The target was a DUF1433 domain-containing protein from Listeriaceae, or possibly a single domain of it. The site centred on a short loop between two strands, with a helix and another loop nearby.

Target sequence: MKEKENQKAEDELAELIAIEKPRIEKYFKYNFIGVNQVTVTGAEIHPTGIPHIKGYVNNDKDLYFNAAVHKDHFDGDLSIPYELEEKQKSDLSVLEIEEHEKGNKE

The binder was an antibody Fv, which started as: VH: QVQLVQSGAEVKKPGASVKVSCKASGYTFTDYMMHWVRQAPGQGLEWMGYIFTKFSVIKYNEKFRGKATMTSDTSASTAYMELSSLRSDDTAVYYCARVYDISPGFAYWGQGTTVTVSS VL: DIVMTQSPSTLSASVGDRVTITCKASQDISDELAWYQQKPGKAPKLLISDASTLQSGVPSRFSGSGSGTEFTLTISSLQPDDFATYFCQQFSEWPVTFGQGTKLEIK

Residues are numbered sequentially along each chain, and binder residues carry a VH or VL label. On the target, Pro47 and Thr48 formed the central loop, flanked by strand residues Ile45, His46, Gly49, Ile50 and Pro51. The helix supplied Lys8, Ala9, Glu12 and Leu13, and the other loop His70 and Lys71.

Each trial applied replacements to the best design so far, called the baseline. All structures and changes in binding were computed, not measured.

## Trial 1: VH M33Y/K54W and VL E32Q

VH Met33 rested against target Thr48 and Gly49, VH Lys54 grazed target Lys71, and VL Glu32 hydrogen-bonded to target His46. Engineered into the baseline, VH M33Y/K54W and VL E32Q greatly loosened predicted binding. The variant could not be placed reliably on the target. Crowding by the larger rings was plausible, but no single replacement could be blamed.

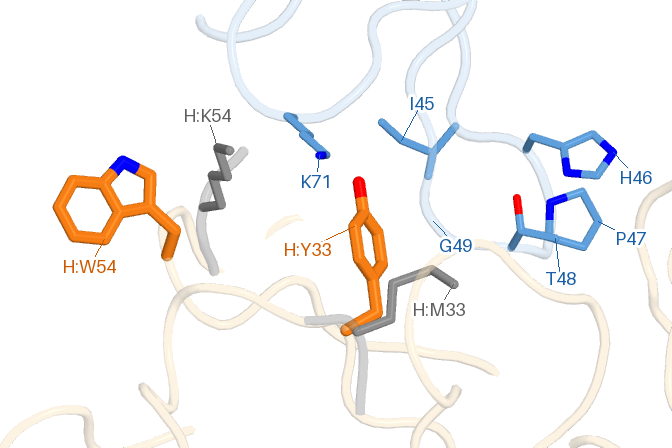
VH M33Y/K54W is laid onto the earlier pose beside target Ile45 to Gly49 and Lys71, with old side chains gray, new ones orange and target residues blue. Each close-up shows one of several predicted models, with close polar atoms joined by dashes; a bond that most other predictions lack is treated as absent in the text.

## Trial 2: VH M33Q

VH Met33, lying against target Thr48 and Gly49, became glutamine. As a result, predicted affinity fell sharply, and no dependable bound structure emerged. Glutamine is close to methionine in size, so the likely cost was burying a polar amide without suitable hydrogen-bond partners.

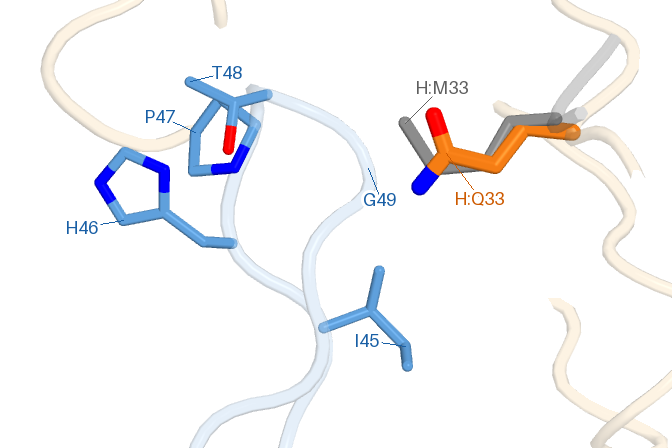
VH M33Q is shown with target Ile45 to Gly49.

## Trial 3: VL V96R

VL Val96 sat against the ring of target Pro47. The binder bearing VL V96R was predicted to engage the target far less tightly than the baseline did. Its placement was uncertain, but a long, charged arginine probably fitted poorly into a compact nonpolar contact.

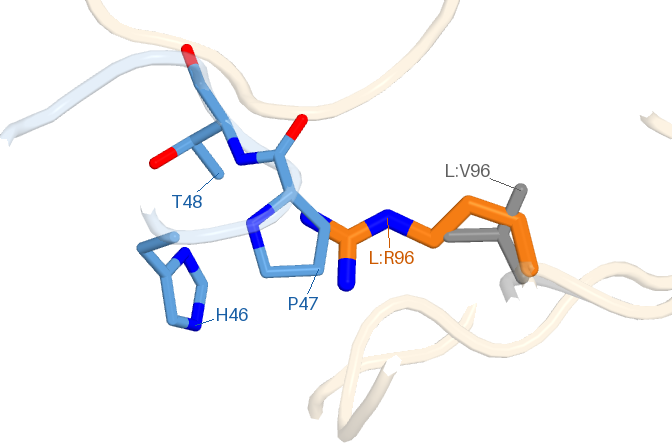
VL V96R is overlaid on the earlier pose near target His46, Pro47 and Thr48.

## Trial 4: VH I102Y

VH Ile102, in CDR-H3, leaned on target Ile50. Introducing I102Y tightened predicted binding, and the variant became the baseline. Tyrosine kept that contact and also reached target Gly49, while VH Met33 traded target Thr48 for Ile45. The broad ring may have covered the strand better than the branched isoleucine had.

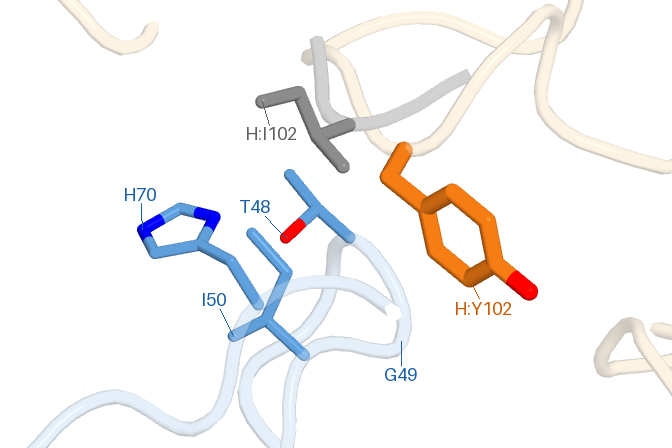
VH I102Y appears beside target Thr48, Gly49, Ile50 and His70.

## Trial 5: VH M33Y/Y50F/S56M

VH Met33 now touched target Ile45 and Gly49, VH Tyr50 brushed target Ile45, and VH Ser56 met target Lys8 and Ala9. With M33Y/Y50F/S56M, computed affinity dropped steeply, leaving no trustworthy pose to inspect. Both variants containing VH M33Y had fared badly, which cast suspicion on a ring there, although that replacement was not isolated.

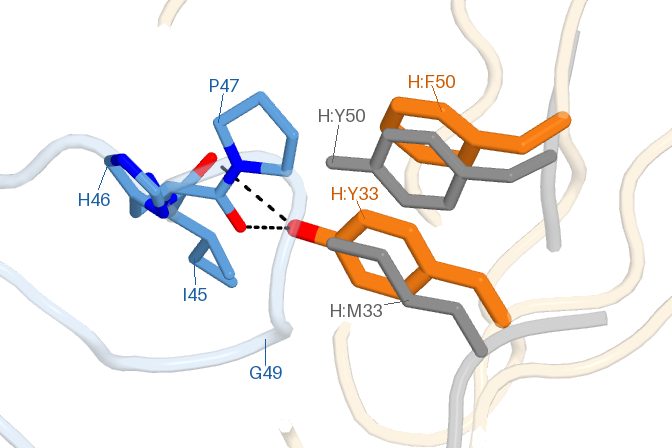
VH M33Y/Y50F is drawn with target Ile45, His46, Pro47 and Gly49.

## Trial 6: VL I29V

VL Ile29 had no lasting contact with the target. The binder carrying I29V was predicted to hold on about as tightly as the baseline, which stayed in place. Valine made no steady contact either, so trimming one carbon here apparently mattered little.

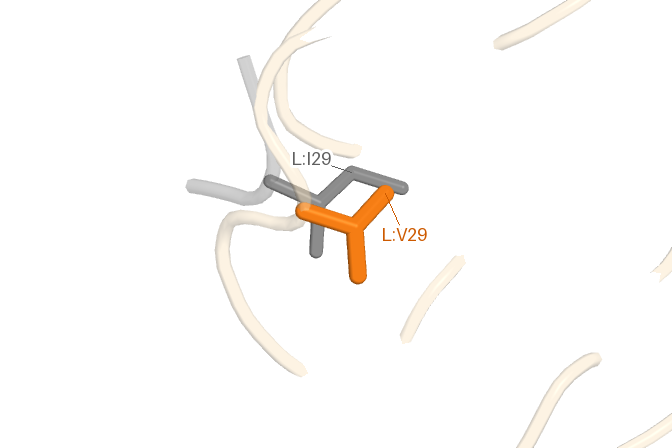
VL I29V is shown with no target residue near enough to draw.

## Trial 7: VH S56F

VH Ser56 lay against Lys8 and Ala9 of the target helix. Built into the baseline, S56F left predicted binding about the same and was not kept. Phenylalanine retained both contacts and added target Glu12. A nonpolar ring may have had little to gain on such a charged surface.

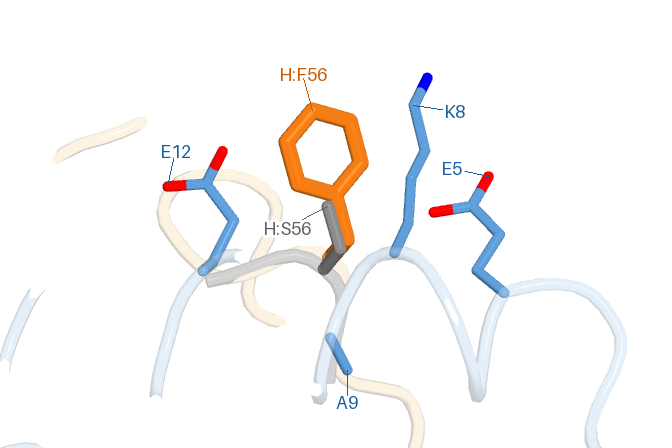
VH S56F appears with target Glu5, Lys8, Ala9 and Glu12.

## Trial 8: VH F55R

VH Phe55 nestled among target Leu13, Leu16, Ile45 and Pro51. As a result of F55R, predicted affinity decreased greatly, and the complex could not be modelled with confidence. Those target residues formed a hydrophobic patch between helix and strands, where arginine would probably lose the ring's packing and pay to bury a charge.

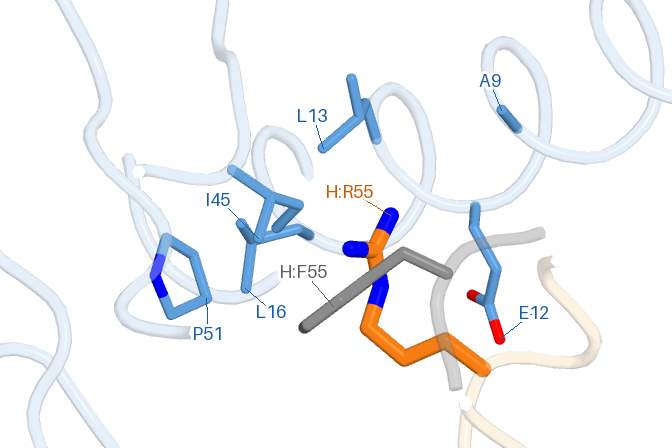
VH F55R is shown among target Ala9, Glu12, Leu13, Leu16, Ile45 and Pro51.

## Trial 9: VL S92T

VL Ser92 only skimmed target His46 and Pro47. The binder bearing S92T was expected to engage the target about as tightly as the baseline, so serine stayed. Threonine remained just as peripheral, its extra methyl group apparently finding little to rest on.

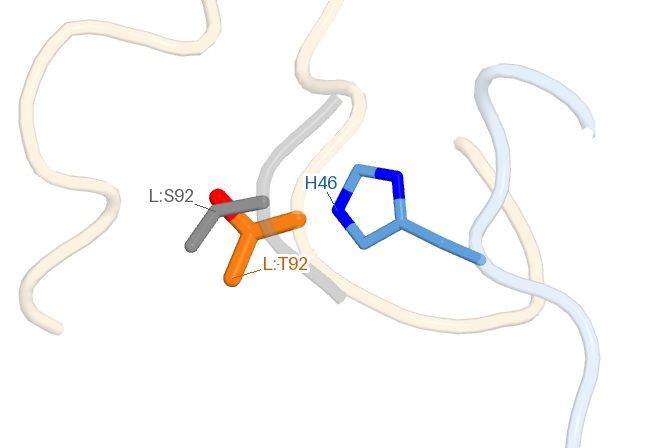
VL S92T is drawn beside target His46.

## Trial 10: VH Y102M

VH Tyr102 covered target Gly49 and Ile50. Placed in the baseline, Y102M roughly preserved predicted binding, and tyrosine was retained. Methionine touched the same residues, suggesting that a flexible chain could do this job as well as an aromatic ring.

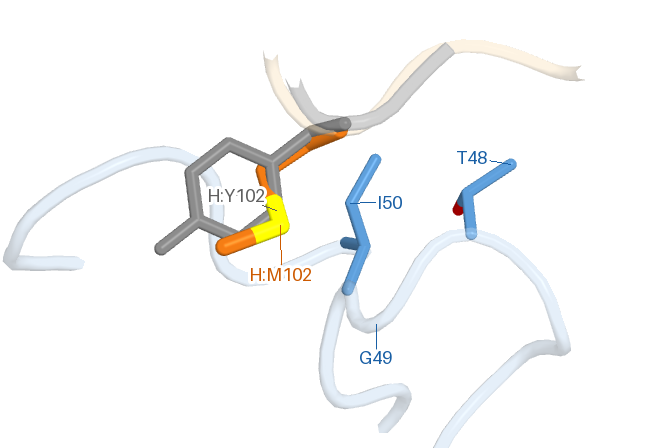
VH Y102M appears with target Thr48, Gly49 and Ile50.

## Trial 11: VH I58R

VH Ile58 made only glancing contact with target Glu5. After I58R, computed affinity held about level, and the baseline was unchanged. Arginine did form a salt bridge with that glutamate. Exposed ion pairs often gain little because water already solvates both partners, which may have been the case here.

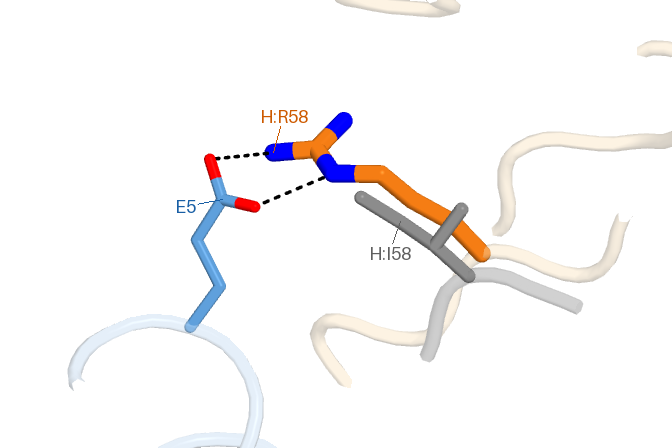
VH I58R is shown next to target Glu5.

## Trial 12: VH Y102N

VH Tyr102, still against target Gly49 and Ile50, became asparagine. This binder was predicted to engage about as tightly as the baseline and was not adopted. Asparagine touched target Ile50 and hydrogen-bonded to the backbone of target Thr48, perhaps offsetting lost packing. Like tyrosine and methionine, it reached beyond the original isoleucine's contact.

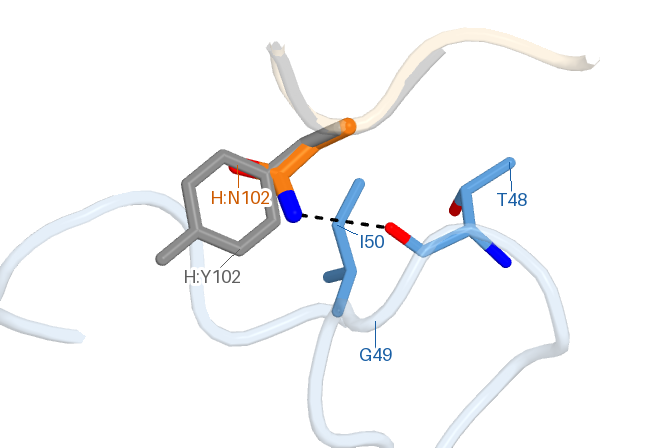
VH Y102N is drawn with target Thr48, Gly49 and Ile50.

## Trial 13: VH K54I/S56N/P104S

VH Lys54 lightly touched target Glu12 and Lys71, VH Ser56 met target Lys8 and Ala9, and VH Pro104 pressed on target Thr48. Engineered into the baseline, K54I/S56N/P104S loosened predicted binding. Isoleucine had no stable contact, asparagine kept only target Lys8, and serine scarcely reached target Thr48. Losing proline's packing and rigidity may have hurt, but the three effects could not be separated.

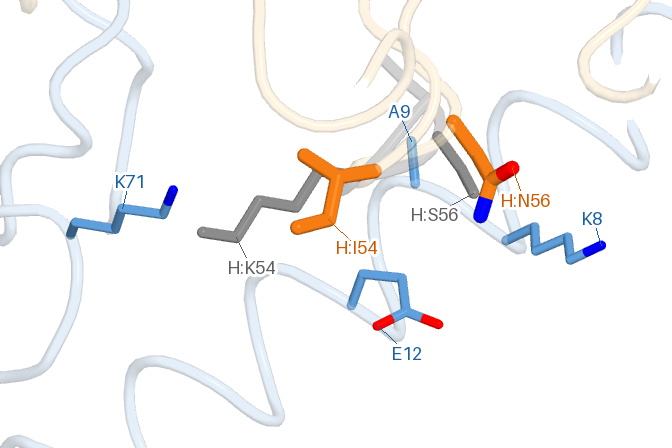
VH K54I/S56N appears near target Lys8, Ala9, Glu12 and Lys71.

## Trial 14: VH M33A

VH Met33 lay against target Ile45 and Gly49. As a result of M33A, predicted affinity increased, giving a new baseline.

Alanine itself hardly touched target Gly49, but the pose shifted. VH His35 now met target Thr48 and hydrogen-bonded to its backbone, and VH Tyr50 settled on target Ile45. Meanwhile, VH Ser56 left target Lys8, and VH Tyr102 left target Gly49 and Ile50. A small side chain probably let the central loop seat more snugly, making room that glutamine and tyrosine could not offer.

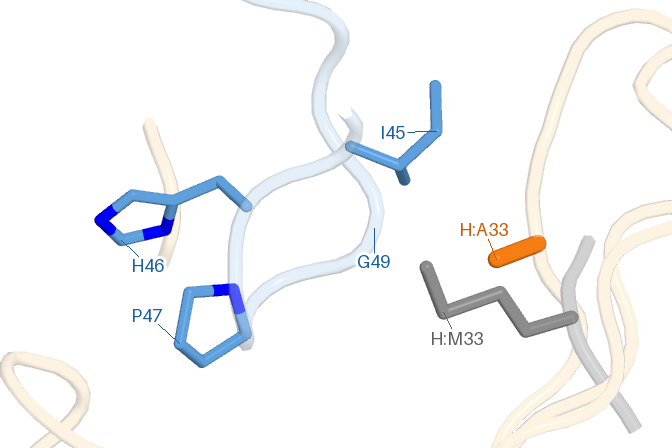
VH M33A is shown with target Ile45, His46, Pro47 and Gly49.

## Trial 15: VH Y102R

In the shifted pose, VH Tyr102 rested on target Lys71 and hydrogen-bonded to target Asp72. The binder bearing Y102R was predicted to engage far less tightly than the baseline. Arginine merely grazed target His70. VH Ser56 regained target Lys8, but VH Phe52 lost target Ile45, and VH Tyr50 lost target Pro47 and a hydrogen bond to the His46 backbone. Repulsion from target Lys71 may have unsettled the wider interface.

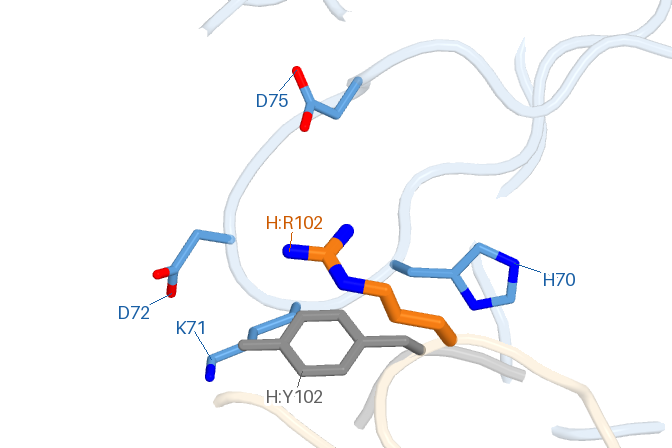
VH Y102R is drawn near target His70, Lys71, Asp72 and Asp75.

## Trial 16: VH F52Y/Y102A/P104Q

VH Phe52 contacted target Ile45, Gly49 and Pro51, VH Tyr102 engaged target Lys71 and Asp72, and VH Pro104 touched target Thr48. Introducing F52Y/Y102A/P104Q severely weakened predicted binding, and no convincing pose was found. A hydroxyl on a nonpolar patch, a missing ring or a looser CDR-H3 could each have contributed.

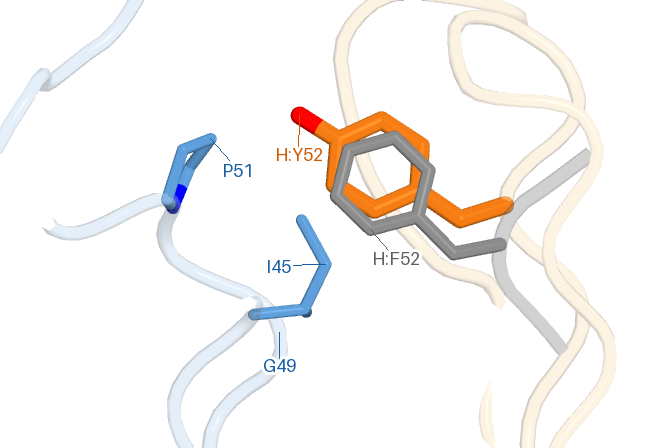
VH F52Y appears beside target Ile45, Gly49 and Pro51.

## Trial 17: VH Y102N and VL F91H/W94T

VH Tyr102 met target Lys71 and Asp72, VL Phe91 touched target Thr48, and VL Trp94 covered target His46 and Pro47. With VH Y102N and VL F91H/W94T, computed affinity fell a long way.

Asparagine only brushed target His70 and Asp77. Histidine kept target Thr48 and bonded through its backbone to target His46, while threonine retained just target Pro47. VH Phe55 gained target Leu16, but VH Tyr50 and Phe52 lost the same contacts as in trial 15. Swapping three large aromatic side chains for smaller polar ones probably removed too much packing.

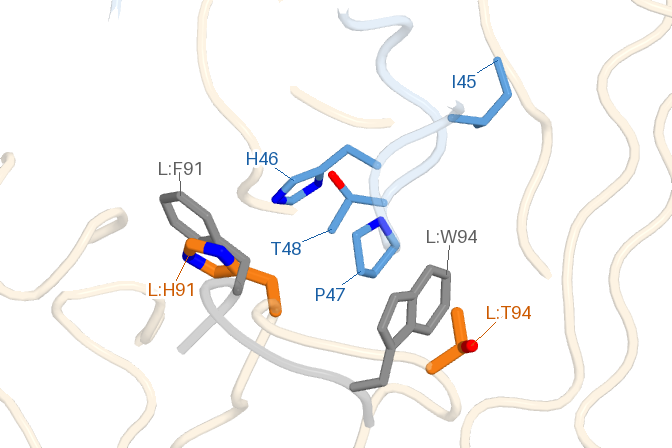
VL F91H/W94T is shown with target Ile45 to Thr48.

## Trial 18: VL I29V/F91L/W94Y

VL Ile29 lacked a steady target contact, VL Phe91 leaned on target Thr48, and VL Trp94 lay over target His46 and Pro47. The binder bearing I29V/F91L/W94Y was predicted to engage more tightly than the baseline, and replaced it.

Valine stayed out of the interface, and leucine kept target Thr48. Tyrosine preserved tryptophan's contacts and added hydrogen bonds to the backbone of target Ile45 and His46. VH Tyr50 gave up its bond to target His46 and its contact with Pro47, and VH Lys54 lost target Glu12. The new backbone bonds were a plausible source of the gain, especially as VL I29V alone had been neutral earlier, but F91L and W94Y were never separated.

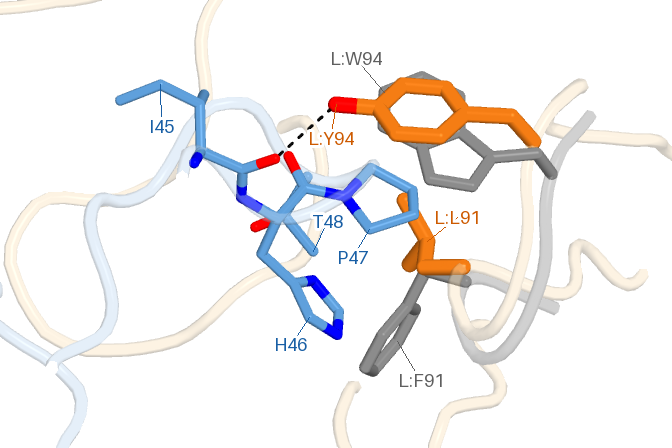
VL F91L/W94Y is drawn with target Ile45 to Thr48.

## The final design and what the target favored

The best design came from trial 18 and carried VH M33A/I102Y and VL I29V/F91L/W94Y. Its predicted binding was far better than the starting design's, and its interface was modelled with confidence.

Final sequence: VH: QVQLVQSGAEVKKPGASVKVSCKASGYTFTDYAMHWVRQAPGQGLEWMGYIFTKFSVIKYNEKFRGKATMTSDTSASTAYMELSSLRSDDTAVYYCARVYDYSPGFAYWGQGTTVTVSS VL: DIVMTQSPSTLSASVGDRVTITCKASQDVSDELAWYQQKPGKAPKLLISDASTLQSGVPSRFSGSGSGTEFTLTISSLQPDDFATYFCQQLSEYPVTFGQGTKLEIK

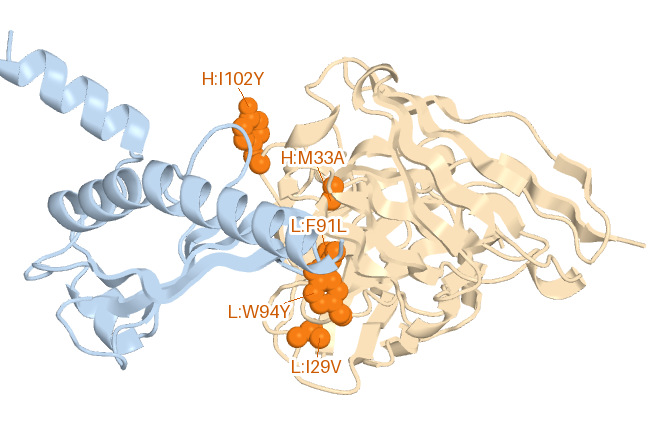
The whole final complex is shown with the target pale blue, the binder pale orange and side chains that differ from the start as orange spheres.

The predictions favored a close, mostly nonpolar fit around the target's central loop. VL Val96 met target Pro47, while VL Leu91, VH Val99 and VH Pro104 surrounded target Thr48. A small residue at VH 33 apparently made room for this fit, which was supported by hydrogen bonds from VH His35 and VL Tyr94 to the target backbone and from VL Glu32 to target His46.

Beside the loop, the favored design used aromatic rings. VH Tyr50, Phe52 and Phe55 gathered around target Ile45, with the last extending to the helix. At target Lys71, VH Asp101 supplied a salt bridge and a backbone hydrogen bond, and VH Tyr102 supplied packing. That position had accepted methionine or asparagine before the pose shifted.

The predictions argued against arginine at VH 55, VH 102 or VL 96, against glutamine and probably bulky rings at VH 33, and against stripping several packing side chains at once. Extra contacts at the rim, from VH 56 or 58, brought no clear predicted benefit.